# Designing a minibinder for a Photobacterium universal stress protein

This site on a universal stress protein from Photobacterium mixes oily side chains with charged ones, many of them acidic. A binder must displace water from that surface without leaving buried charges unpartnered. All structures and outcomes here come from computation, not measurement.

Target sequence: MKYKHVLLAVNFDANAEYLVMKAAQQARSHDALLSVIHIDPDFTELYEGVREFNPTAFDDSVHNESVREMAELLKEADYPIFKHIFYAGYVEDQIIKAIEEYDVDLLVFGHHESSWFHQLTMSSSEPLLRKMPCDLLFVRVEK

Starting binder, a helical protein of 80 residues: MTILEELKIIVRRFFEKYGSMPMEDIRYLLRALGRYLKRMVVYDLEQGGITEDEADEILAAVSEYAERLLRELEERKRRQ

The predicted pose of the binder on its target:
């Protein structure tokens, strides 16, 4: 059995290059497509009533920054990247949406060693684990 | 109200909303919020509302404020 489409969920932190390497290893081993997704969390509630600005122009600015950071992250990747995916909203819901839209069969994402048990076992809303839309690979990362 | 005070309100609301999560998740989300706060300041700079020096001062001050609240939260959780 071979994976056909590996999806890496990434934030643009110090662990991102390591995660690209790990996801590329998985994709290479299976001769799979590799796509990378970044999700900008929805922080609208935090600034409503405090800041007034053109929400479309602001959302475009956030998106353009993410596109630039993704291009910088992937510029020296040694495995072809099929799609650069940018969603906004609740992270797990948007990941599930991308898995379904692009027929992903392996999701790779990083998790800090000390917190992943708590997220998986103590959260009352675990859409990825509850739905299991595809196989999941948790990669242990430094903080 | 100043731009800095607006950003501090956003940071306080962040900790009110997410402060019960594990510390690693809070750090993750706070880093994401930091990118939003930077873009808000850059927006004000591009609109001519502040100078580049003022933008740098605002970002440094809000970063220090957020780090202080993060340390205080970590201390409280450690004492439970």
């Amino acid at each position: 059995m071979k994976y056909k489409h590996v999806l890496l969920a990434v934030n643009f932190d110090a662990n991102a290059e390591y995660l690209v390497m790990k996801a590329a290893q998985q994709a290479r081993s299976h001769d799979a497509l590799l796509s990378v997704i970044h999700i900008d969390p929805d922080f609208t509630e935090l600034y409503e009533g405090v800041r007034e600005f053109n929400p479309t122009a602001f959302d475009d600015s956030v998106h353009n920054e993410s596109v630039r950071e993704m291009a910088e992250l992937l510029k020296e990747a040694d495995y072809p990247i099929f799609k650069h995916i940018f969603y906004a909203g609740y992270v797990e819901d948007q990941i599930i949406k991308a898995i379904e839209e692009y027929d992903v069969d392996l999701l790779v994402f990083g998790h800090h060693e000390s917190s992943w048990f708590h997220q998986l076992t103590m959260s009352s809303s675990e859409p990825l684990l509850r739905k299991m839309p595809c196989d999941l690979l948790f990669v242990r990362v430094e903080k | 109200m100043t731009i800095l005070e607006e950003l501090k309100i956003i940071v306080r609301r962040f900790f009110e909303k997410y402060g019960s999560m594990p510390m690693e998740d809070i750090r993750y989300l706070l880093r994401a919020l930091g990118r939003y706060l930077k873009r808000m300041v850059v927006y004000d700079l591009e609109q001519g509302g502040i100078t580049e020096d003022e933008a740098d001062e605002i970002l440094a001050a809000v970063s220090e404020y957020a780090e202080r609240l993060l340390r205080e939260l970590e201390e409280r959780k450690r004492r439970q």

Each round modifies the working design, the best so far, and is judged against it. Residues belong to the binder unless introduced as the target's.

## Round 1: p.Tyr43Leu

Tyr43, in helix 2, rests against target Phe53. How does leucine there alter the interaction?

The predicted interaction is enhanced, and the working design adopts the replacement. Leu43 meets target Phe58 instead, perhaps a better fit, while Arg39 gains a salt bridge to target Glu65.

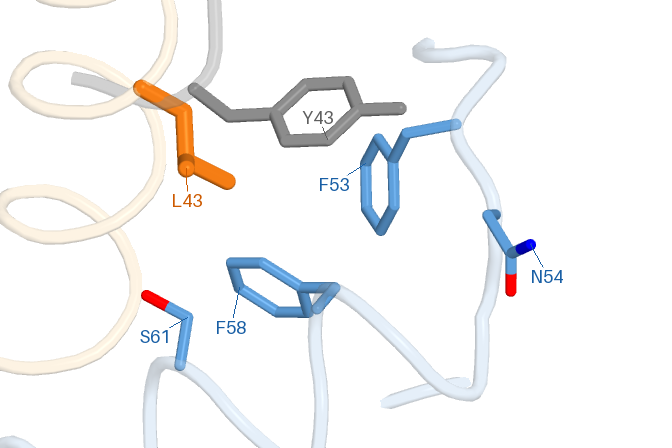
p.Tyr43Leu, old side chain gray and new orange, with target Phe53 and Phe58 in blue. Here and below, any dashes link polar atoms that lie close in one sampled model; a bond that most other predictions lack is treated as absent in the text.

## Round 2: p.Glu6Tyr, p.Arg13Met, p.Arg39Gly

In helix 1, Glu6 pairs with target Arg51, and Arg13 hydrogen-bonds to the backbone of target Leu46 and Glu48. Arg39 pairs with target Glu65. Do these replacements push affinity up or down?

Sharply down, in the prediction. No reliable binding arrangement emerges, possibly because several polar links disappear together.

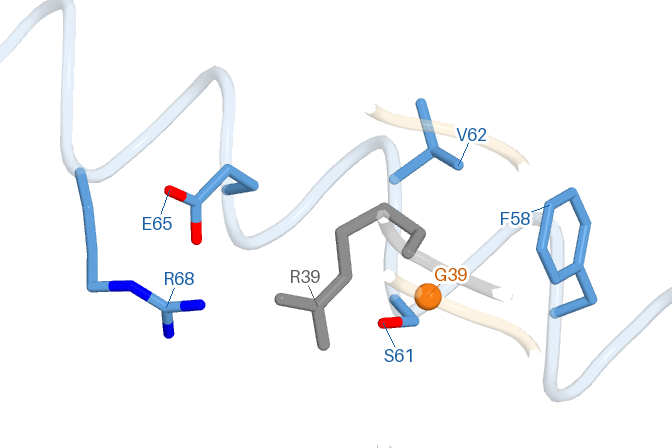
p.Arg39Gly with target Phe58, Ser61 and Glu65.

## Round 3: p.Ile3Leu, p.Ile10Val, p.Lys17Arg, p.Asp44Glu

Ile3 grazes target Arg51, and Ile10 contacts target Leu46 and Tyr47. Lys17 and Asp44 pair with target Glu45 and Arg51, respectively. How would you characterise the impact on the bound state?

The modelled bound state is destabilised. Both salt bridges survive, Leu3 rests on target Arg51 and Val10 adds target Val50, so the contacts leave the decline unexplained.

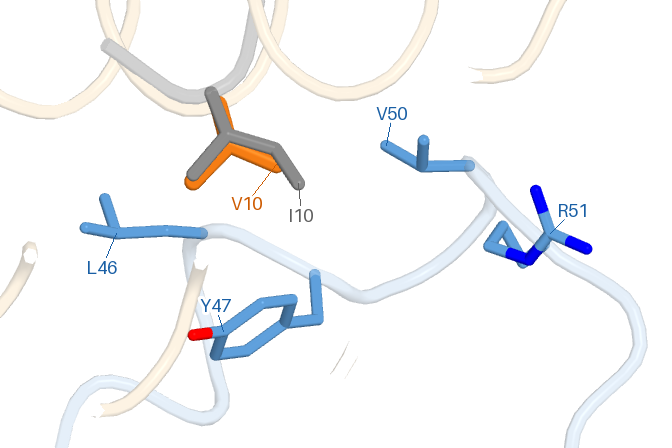
p.Ile10Val with target Leu46, Tyr47 and Val50.

## Round 4: p.Arg39Gly, p.Leu43Phe, p.Ala61Glu

Arg39 and Leu43 both touch target Phe58; Ala61, in helix 3, has no lasting target contact. True or false: these replacements change binding very little?

False; predicted binding deteriorates. None of the new residues holds onto the target. Lost packing probably matters, and glycine may loosen helix 2.

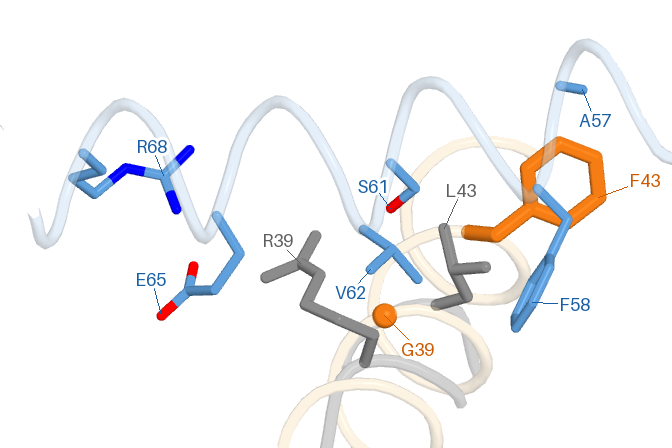
p.Arg39Gly and p.Leu43Phe with target Phe58 and Val62.

## Round 5: p.Tyr28Glu, p.Arg35Ser, p.Arg39Tyr

Along helix 2, Tyr28 touches target Asn11, Arg35 bridges target Asp40 and Glu69, and Arg39 pairs with target Glu65. What happens to the interaction?

The computed interaction is diminished. Tyr39 contacts target Phe58 and Ser61, but Ser35 disengages and Glu28 approaches target Asp13. A more negative helix probably suits this acidic surface poorly.

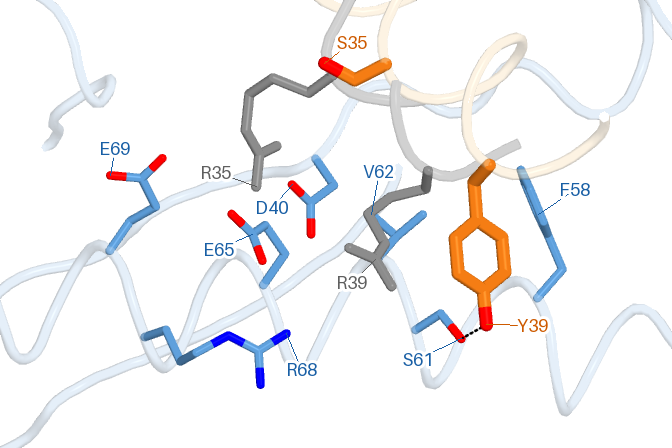
p.Arg39Tyr and p.Arg35Ser with target Asp40, Glu65 and Glu69.

## Round 6: p.Arg27Glu, p.Leu29Tyr, p.Leu33Ser, p.Tyr36Phe

Arg27 lacks a steady partner. Leu29 touches target Pro41, Leu33 touches target Phe43, and Tyr36 contacts both. Would you expect affinity to rise or fall?

Predicted affinity falls steeply. The binder shifts, and Arg35 loses its bridge to target Asp40. Ser33 still meets target Phe43 but may cover the ring poorly; no single replacement can be blamed.

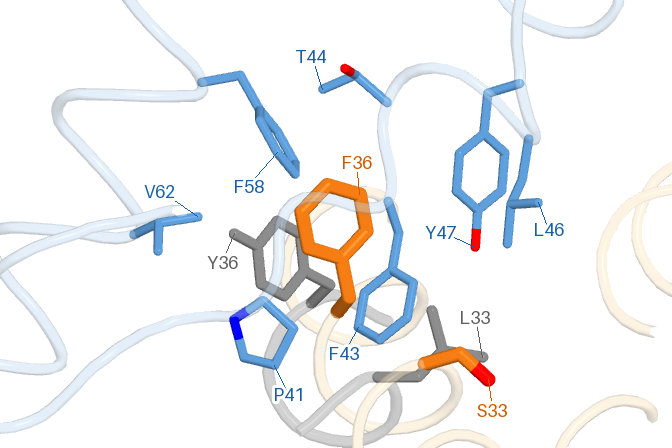
p.Tyr36Phe and p.Leu33Ser with target Pro41, Phe43 and Tyr47.

## Round 7: p.Ile10His, p.Leu29Tyr, p.Arg35Tyr

Ile10 lies against target Leu46 and Tyr47, Leu29 against target Pro41, and Arg35 between target acids. How does the bound state respond?

It is greatly destabilised in the model, which finds no dependable placement. Adding polarity at an oily contact while removing a paired charge could explain this.

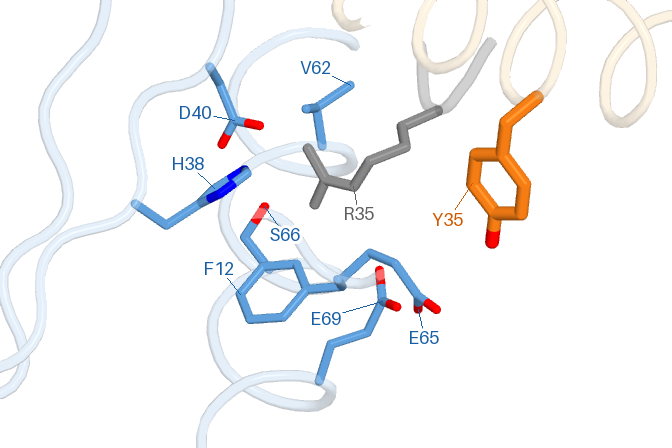
p.Arg35Tyr with target Asp40, Ser66 and Glu69.

## Round 8: p.Arg35Ile

Besides bridging target Asp40 and Glu69, Arg35 hydrogen-bonds to target Ser66. True or false: isoleucine makes little difference?

False; computed binding weakens. Ile35 only brushes target Val62 and Glu65. This lone replacement suggests that arginine's reach and charge matter here.

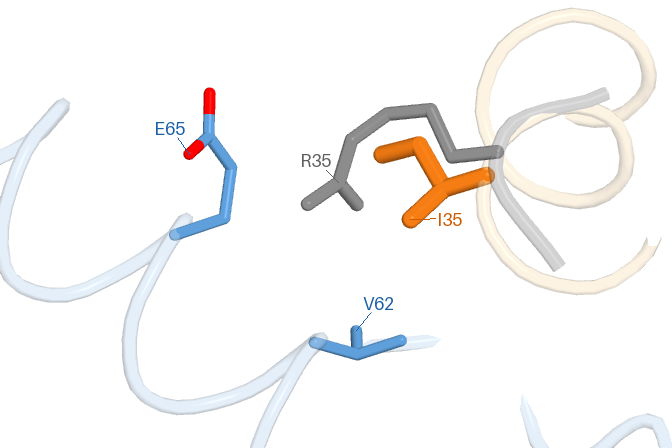
p.Arg35Ile with target Val62 and Glu65, the old binder overlaid on the new pose.

## Round 9: p.Glu6Gly, p.Asp25Pro, p.Leu29Glu, p.Asp44Glu

Glu6 and Asp44 both pair with target Arg51, Asp25 grazes target Gln119, and Leu29 touches target Pro41. How is the interaction altered?

It is predicted to diminish. Glu44 keeps its salt bridge, but the other new residues make only glancing contact. Glycine and proline may also unsettle their helices.

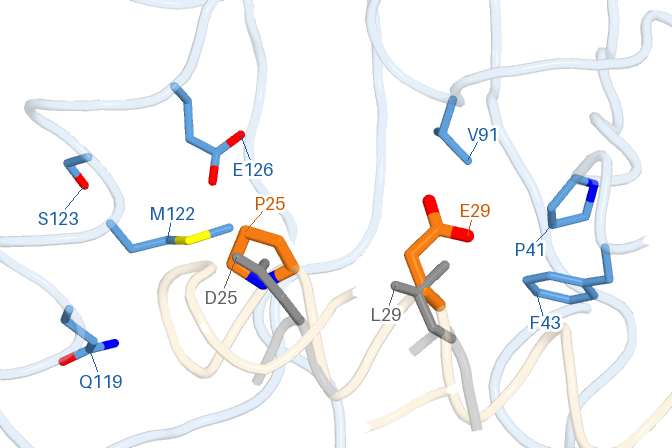
p.Asp25Pro and p.Leu29Glu with target Pro41, Phe43 and Gln119.

## Round 10: p.Phe14Ser

Phe14, in helix 1, leans on target Leu46. In your opinion, does serine push affinity up or down?

Far down, by the computation. Ser14 still touches target Leu46, but the binder moves, separating Ile10 from target Tyr47 and Tyr18 from target Phe43. The ring probably braces the surrounding hydrophobic cluster.

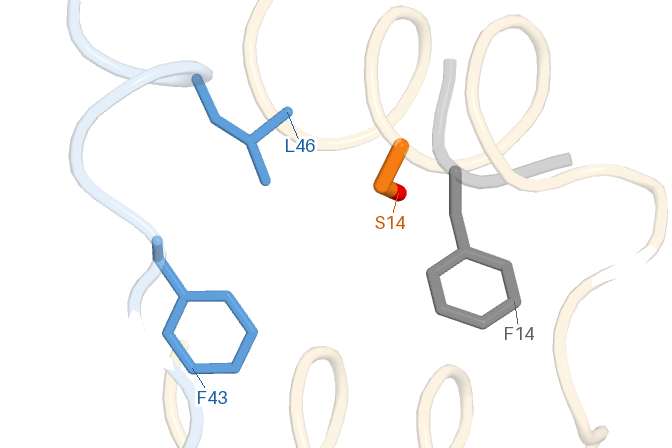
p.Phe14Ser with target Phe43 and Leu46.

## Round 11: p.Tyr36Phe, p.Arg39Ala, p.Met40Phe

All three old residues touch target Phe58. Tyr36 also hydrogen-bonds to the backbone of target Pro41, while Arg39 pairs with target Glu65 near target Arg68. What is the impact on the bound state?

The modelled bound state is stabilised, and all three join the working design. Phe36 adds target Tyr47, Phe40 adds target Phe53, and Ala39 contacts target Phe58, Ser61 and Val62. Broader aromatic packing and less repulsion from target Arg68 may together outweigh the lost polar bonds.

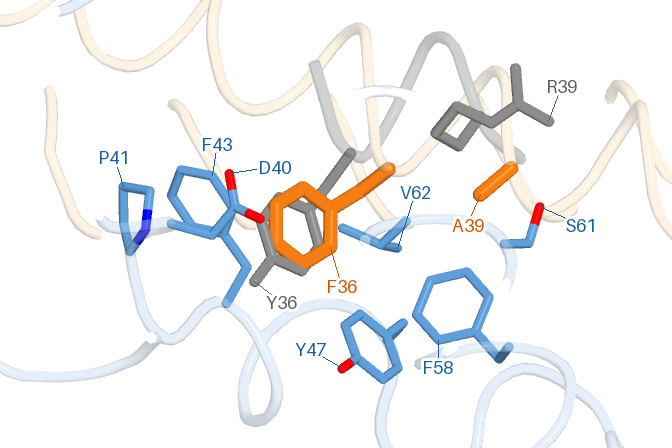
p.Tyr36Phe and p.Arg39Ala with target Tyr47, Phe58 and Ser61.

## Round 12: p.Asp25Glu, p.Ala32Leu, p.Arg35Gln

Asp25 touches target Gln119, Ala32 nestles against target Pro41 and Phe43, and Arg35 bridges target Asp40 and Glu69. True or false: binding hardly changes?

False; predicted binding deteriorates severely. Glu25 disengages and Gln35 forms neither bridge. Leu32 keeps the same neighbours, though its bulk may compound the loss of charge pairing.

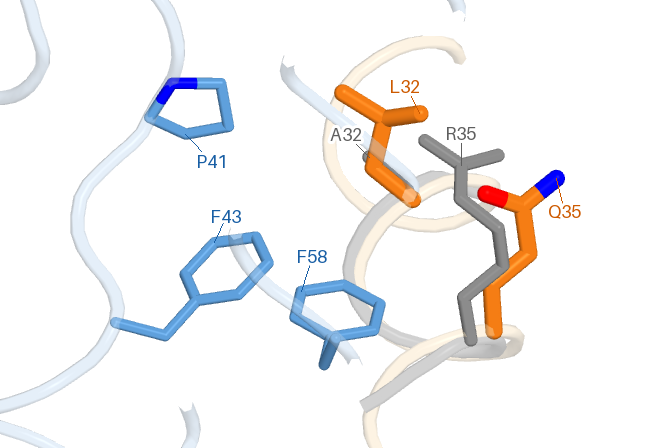
p.Arg35Gln and p.Ala32Leu with target Pro41, Phe43 and Phe58, the old binder overlaid on the new pose.

## Round 13: p.Glu6Ala, p.Glu24Asp, p.Phe36Asn, p.Lys38Arg

Glu6 pairs with target Arg51, Glu24 hydrogen-bonds to target His112, Phe36 sits among target aromatics, and Lys38 pairs with target Glu65. How does the interaction change?

The computed interaction is greatly diminished. Asp24 pairs with target Lys143, but Ala6 and Arg38 form no salt bridges. Asn36 hydrogen-bonds to target Tyr47 while losing target Phe43, plausibly a poor trade in an oily patch.

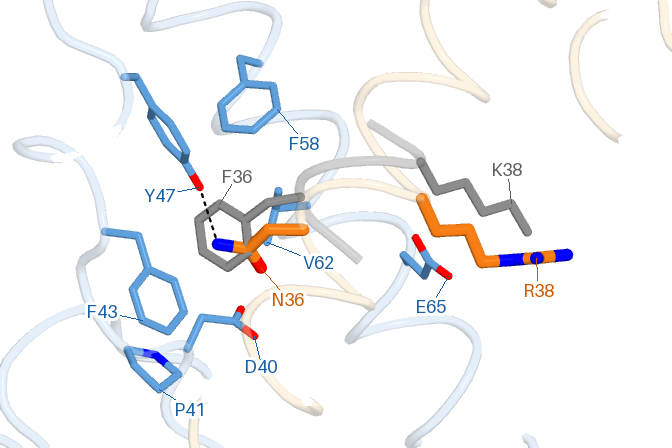
p.Phe36Asn and p.Lys38Arg with target Phe43, Tyr47 and Glu65.

## Round 14: p.Glu24Asp, p.Asp25Gln, p.Lys38Arg, p.Val42Arg

Glu24, Asp25 and Lys38 contact target His112, Gln119 and Glu65, respectively; Val42 skims target Ser61 and Glu65. Which way does affinity move?

Up, in the prediction, and the working design takes all four. Asp24 hydrogen-bonds to target Ser115, Gln25 grazes target Met122, and Arg38 bridges target Glu65 and Glu69. Extra positive charge may suit the acidic surface, although Arg42 lies near target Arg68. Two of these replacements also appear in round 13, so their company evidently matters.

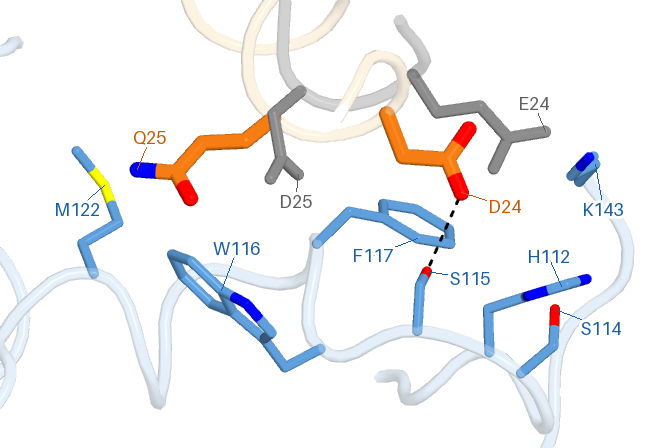
p.Glu24Asp and p.Asp25Gln with target His112, Ser115 and Met122.

## Round 15: p.Arg31Asn

Arg31, in helix 2, lies against target Phe12 and Asp13. How would you describe the effect on the bound state?

The modelled bound state is essentially unaltered, and the working design keeps arginine. Asn31 merely brushes target Phe12, suggesting that these contacts contribute little.

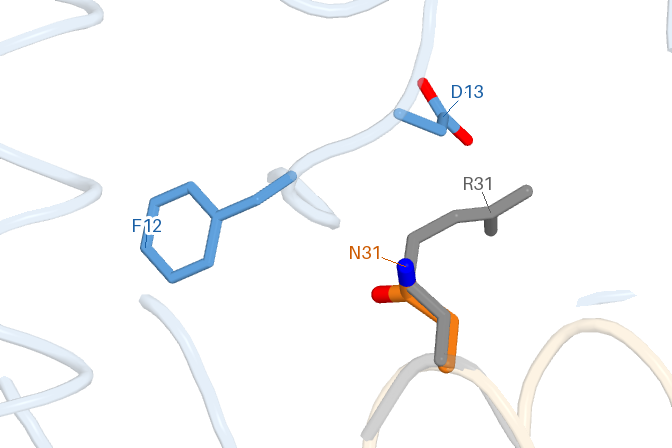
p.Arg31Asn with target Phe12 and Asp13.

## Round 16: p.Ile3Trp, p.Ile10Trp, p.Gln25Val, p.Leu29Tyr

Ile3 touches target Arg51, and Ile10 target Leu46, Tyr47 and Val50. Gln25 grazes target Met122, while Leu29 contacts target Pro41, Phe43 and Met122. True or false: binding stays much the same?

False; predicted binding deteriorates sharply. Trp3 keeps its partner and Val25 meets target His118, but Trp10 trades target Leu46 for target Phe58, and Tyr29 retains only target Pro41. The larger rings may disrupt a close fit.

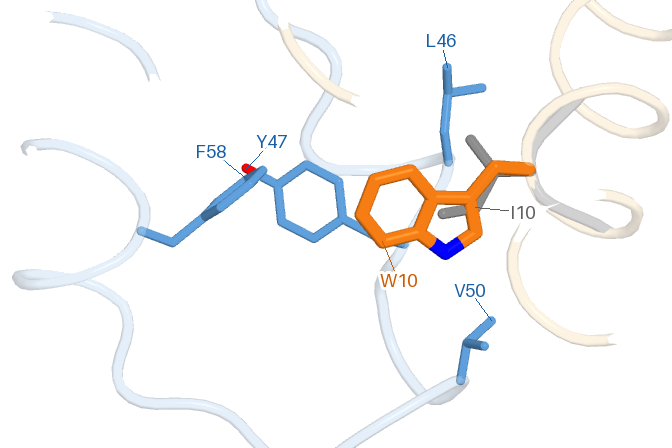
p.Ile10Trp with target Leu46, Tyr47 and Phe58.

## Round 17: p.Ile3Trp, p.Ile9Phe, p.Phe36Trp

Ile3 and Ile9 touch target Arg51 and Val50, respectively; Phe36 sits among target Phe43, Tyr47 and Phe58. What becomes of the interaction?

The modelled interaction is much diminished. Phe9 keeps its partner and Trp36 gains hydrogen bonds, but Trp3 disengages, and Ile10 and Lys17 lose target Leu46. Added bulk may displace helix 1.

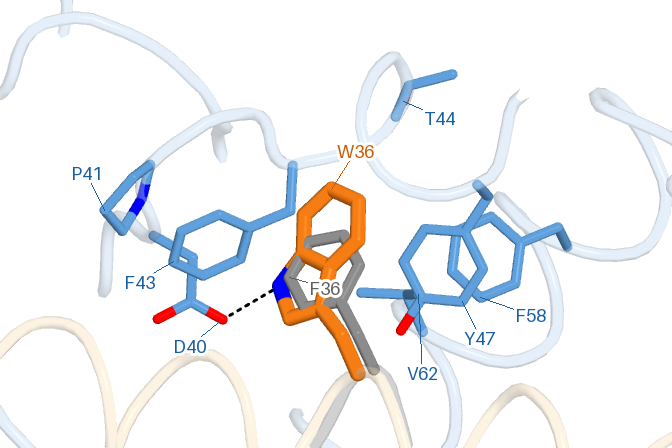
p.Phe36Trp with target Asp40, Phe43 and Tyr47.

## Round 18: p.Ile10Val, p.Phe14Leu, p.Lys17His

All three old residues touch target Leu46. Phe14 also meets target Phe43, and Lys17 pairs with target Glu45. Does affinity go up or down?

Predicted affinity goes down. Val10 keeps its neighbours, but Leu14 and Tyr18 lose target Phe43, and His17 forms no salt bridge. Either loss could contribute.

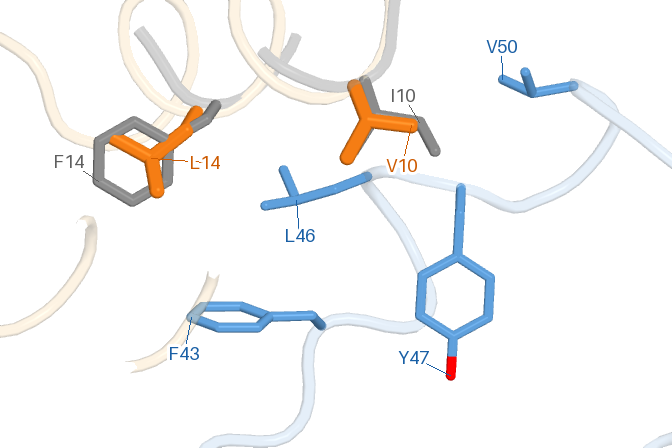
p.Ile10Val and p.Phe14Leu with target Phe43 and Leu46.

## What this target wants

The best design comes from round 14 and retains the replacements from rounds 1 and 11. It is predicted to bind far better than the start, with a confidently modelled interface.

Final sequence: MTILEELKIIVRRFFEKYGSMPMDQIRYLLRALGRFLRAFVRLDLEQGGITEDEADEILAAVSEYAERLLRELEERKRRQ

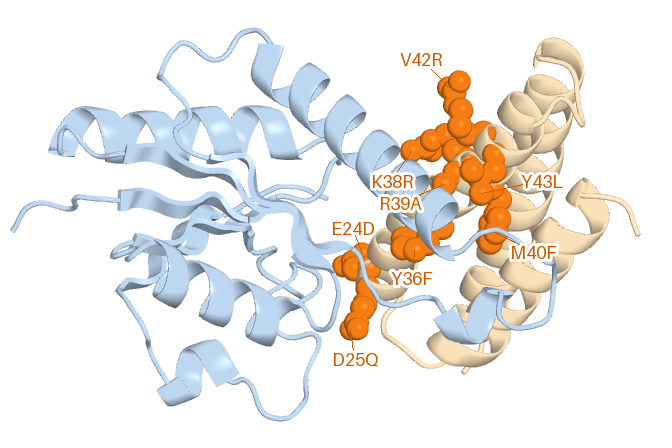
The final complex, target pale blue and binder pale orange, with side chains that differ from the start as orange spheres.

The predictions favor a hydrophobic centre. Ile10 and Phe14 cover target Leu46; Leu29, Ala32 and Leu33 meet target Phe43; and Phe36, Ala39, Phe40 and Leu43 surround target Phe58.

Around it, they favor complementary charges: Arg35 and Arg38 facing the acids at target Asp40, Glu65 and Glu69, Lys17 facing target Glu45, and Glu6 and Asp44 facing target Arg51. Single replacements give the clearest support for a large hydrophobic side chain at binder position 14, arginine at 35 and leucine at 43, while 31 tolerates asparagine.

They disfavor removing the charge of Arg35 or putting small polar residues in the centre. Combinations with tryptophan at binder positions 3, 10 or 36, or tyrosine at 29, also fare poorly, suggesting that fit matters more than size.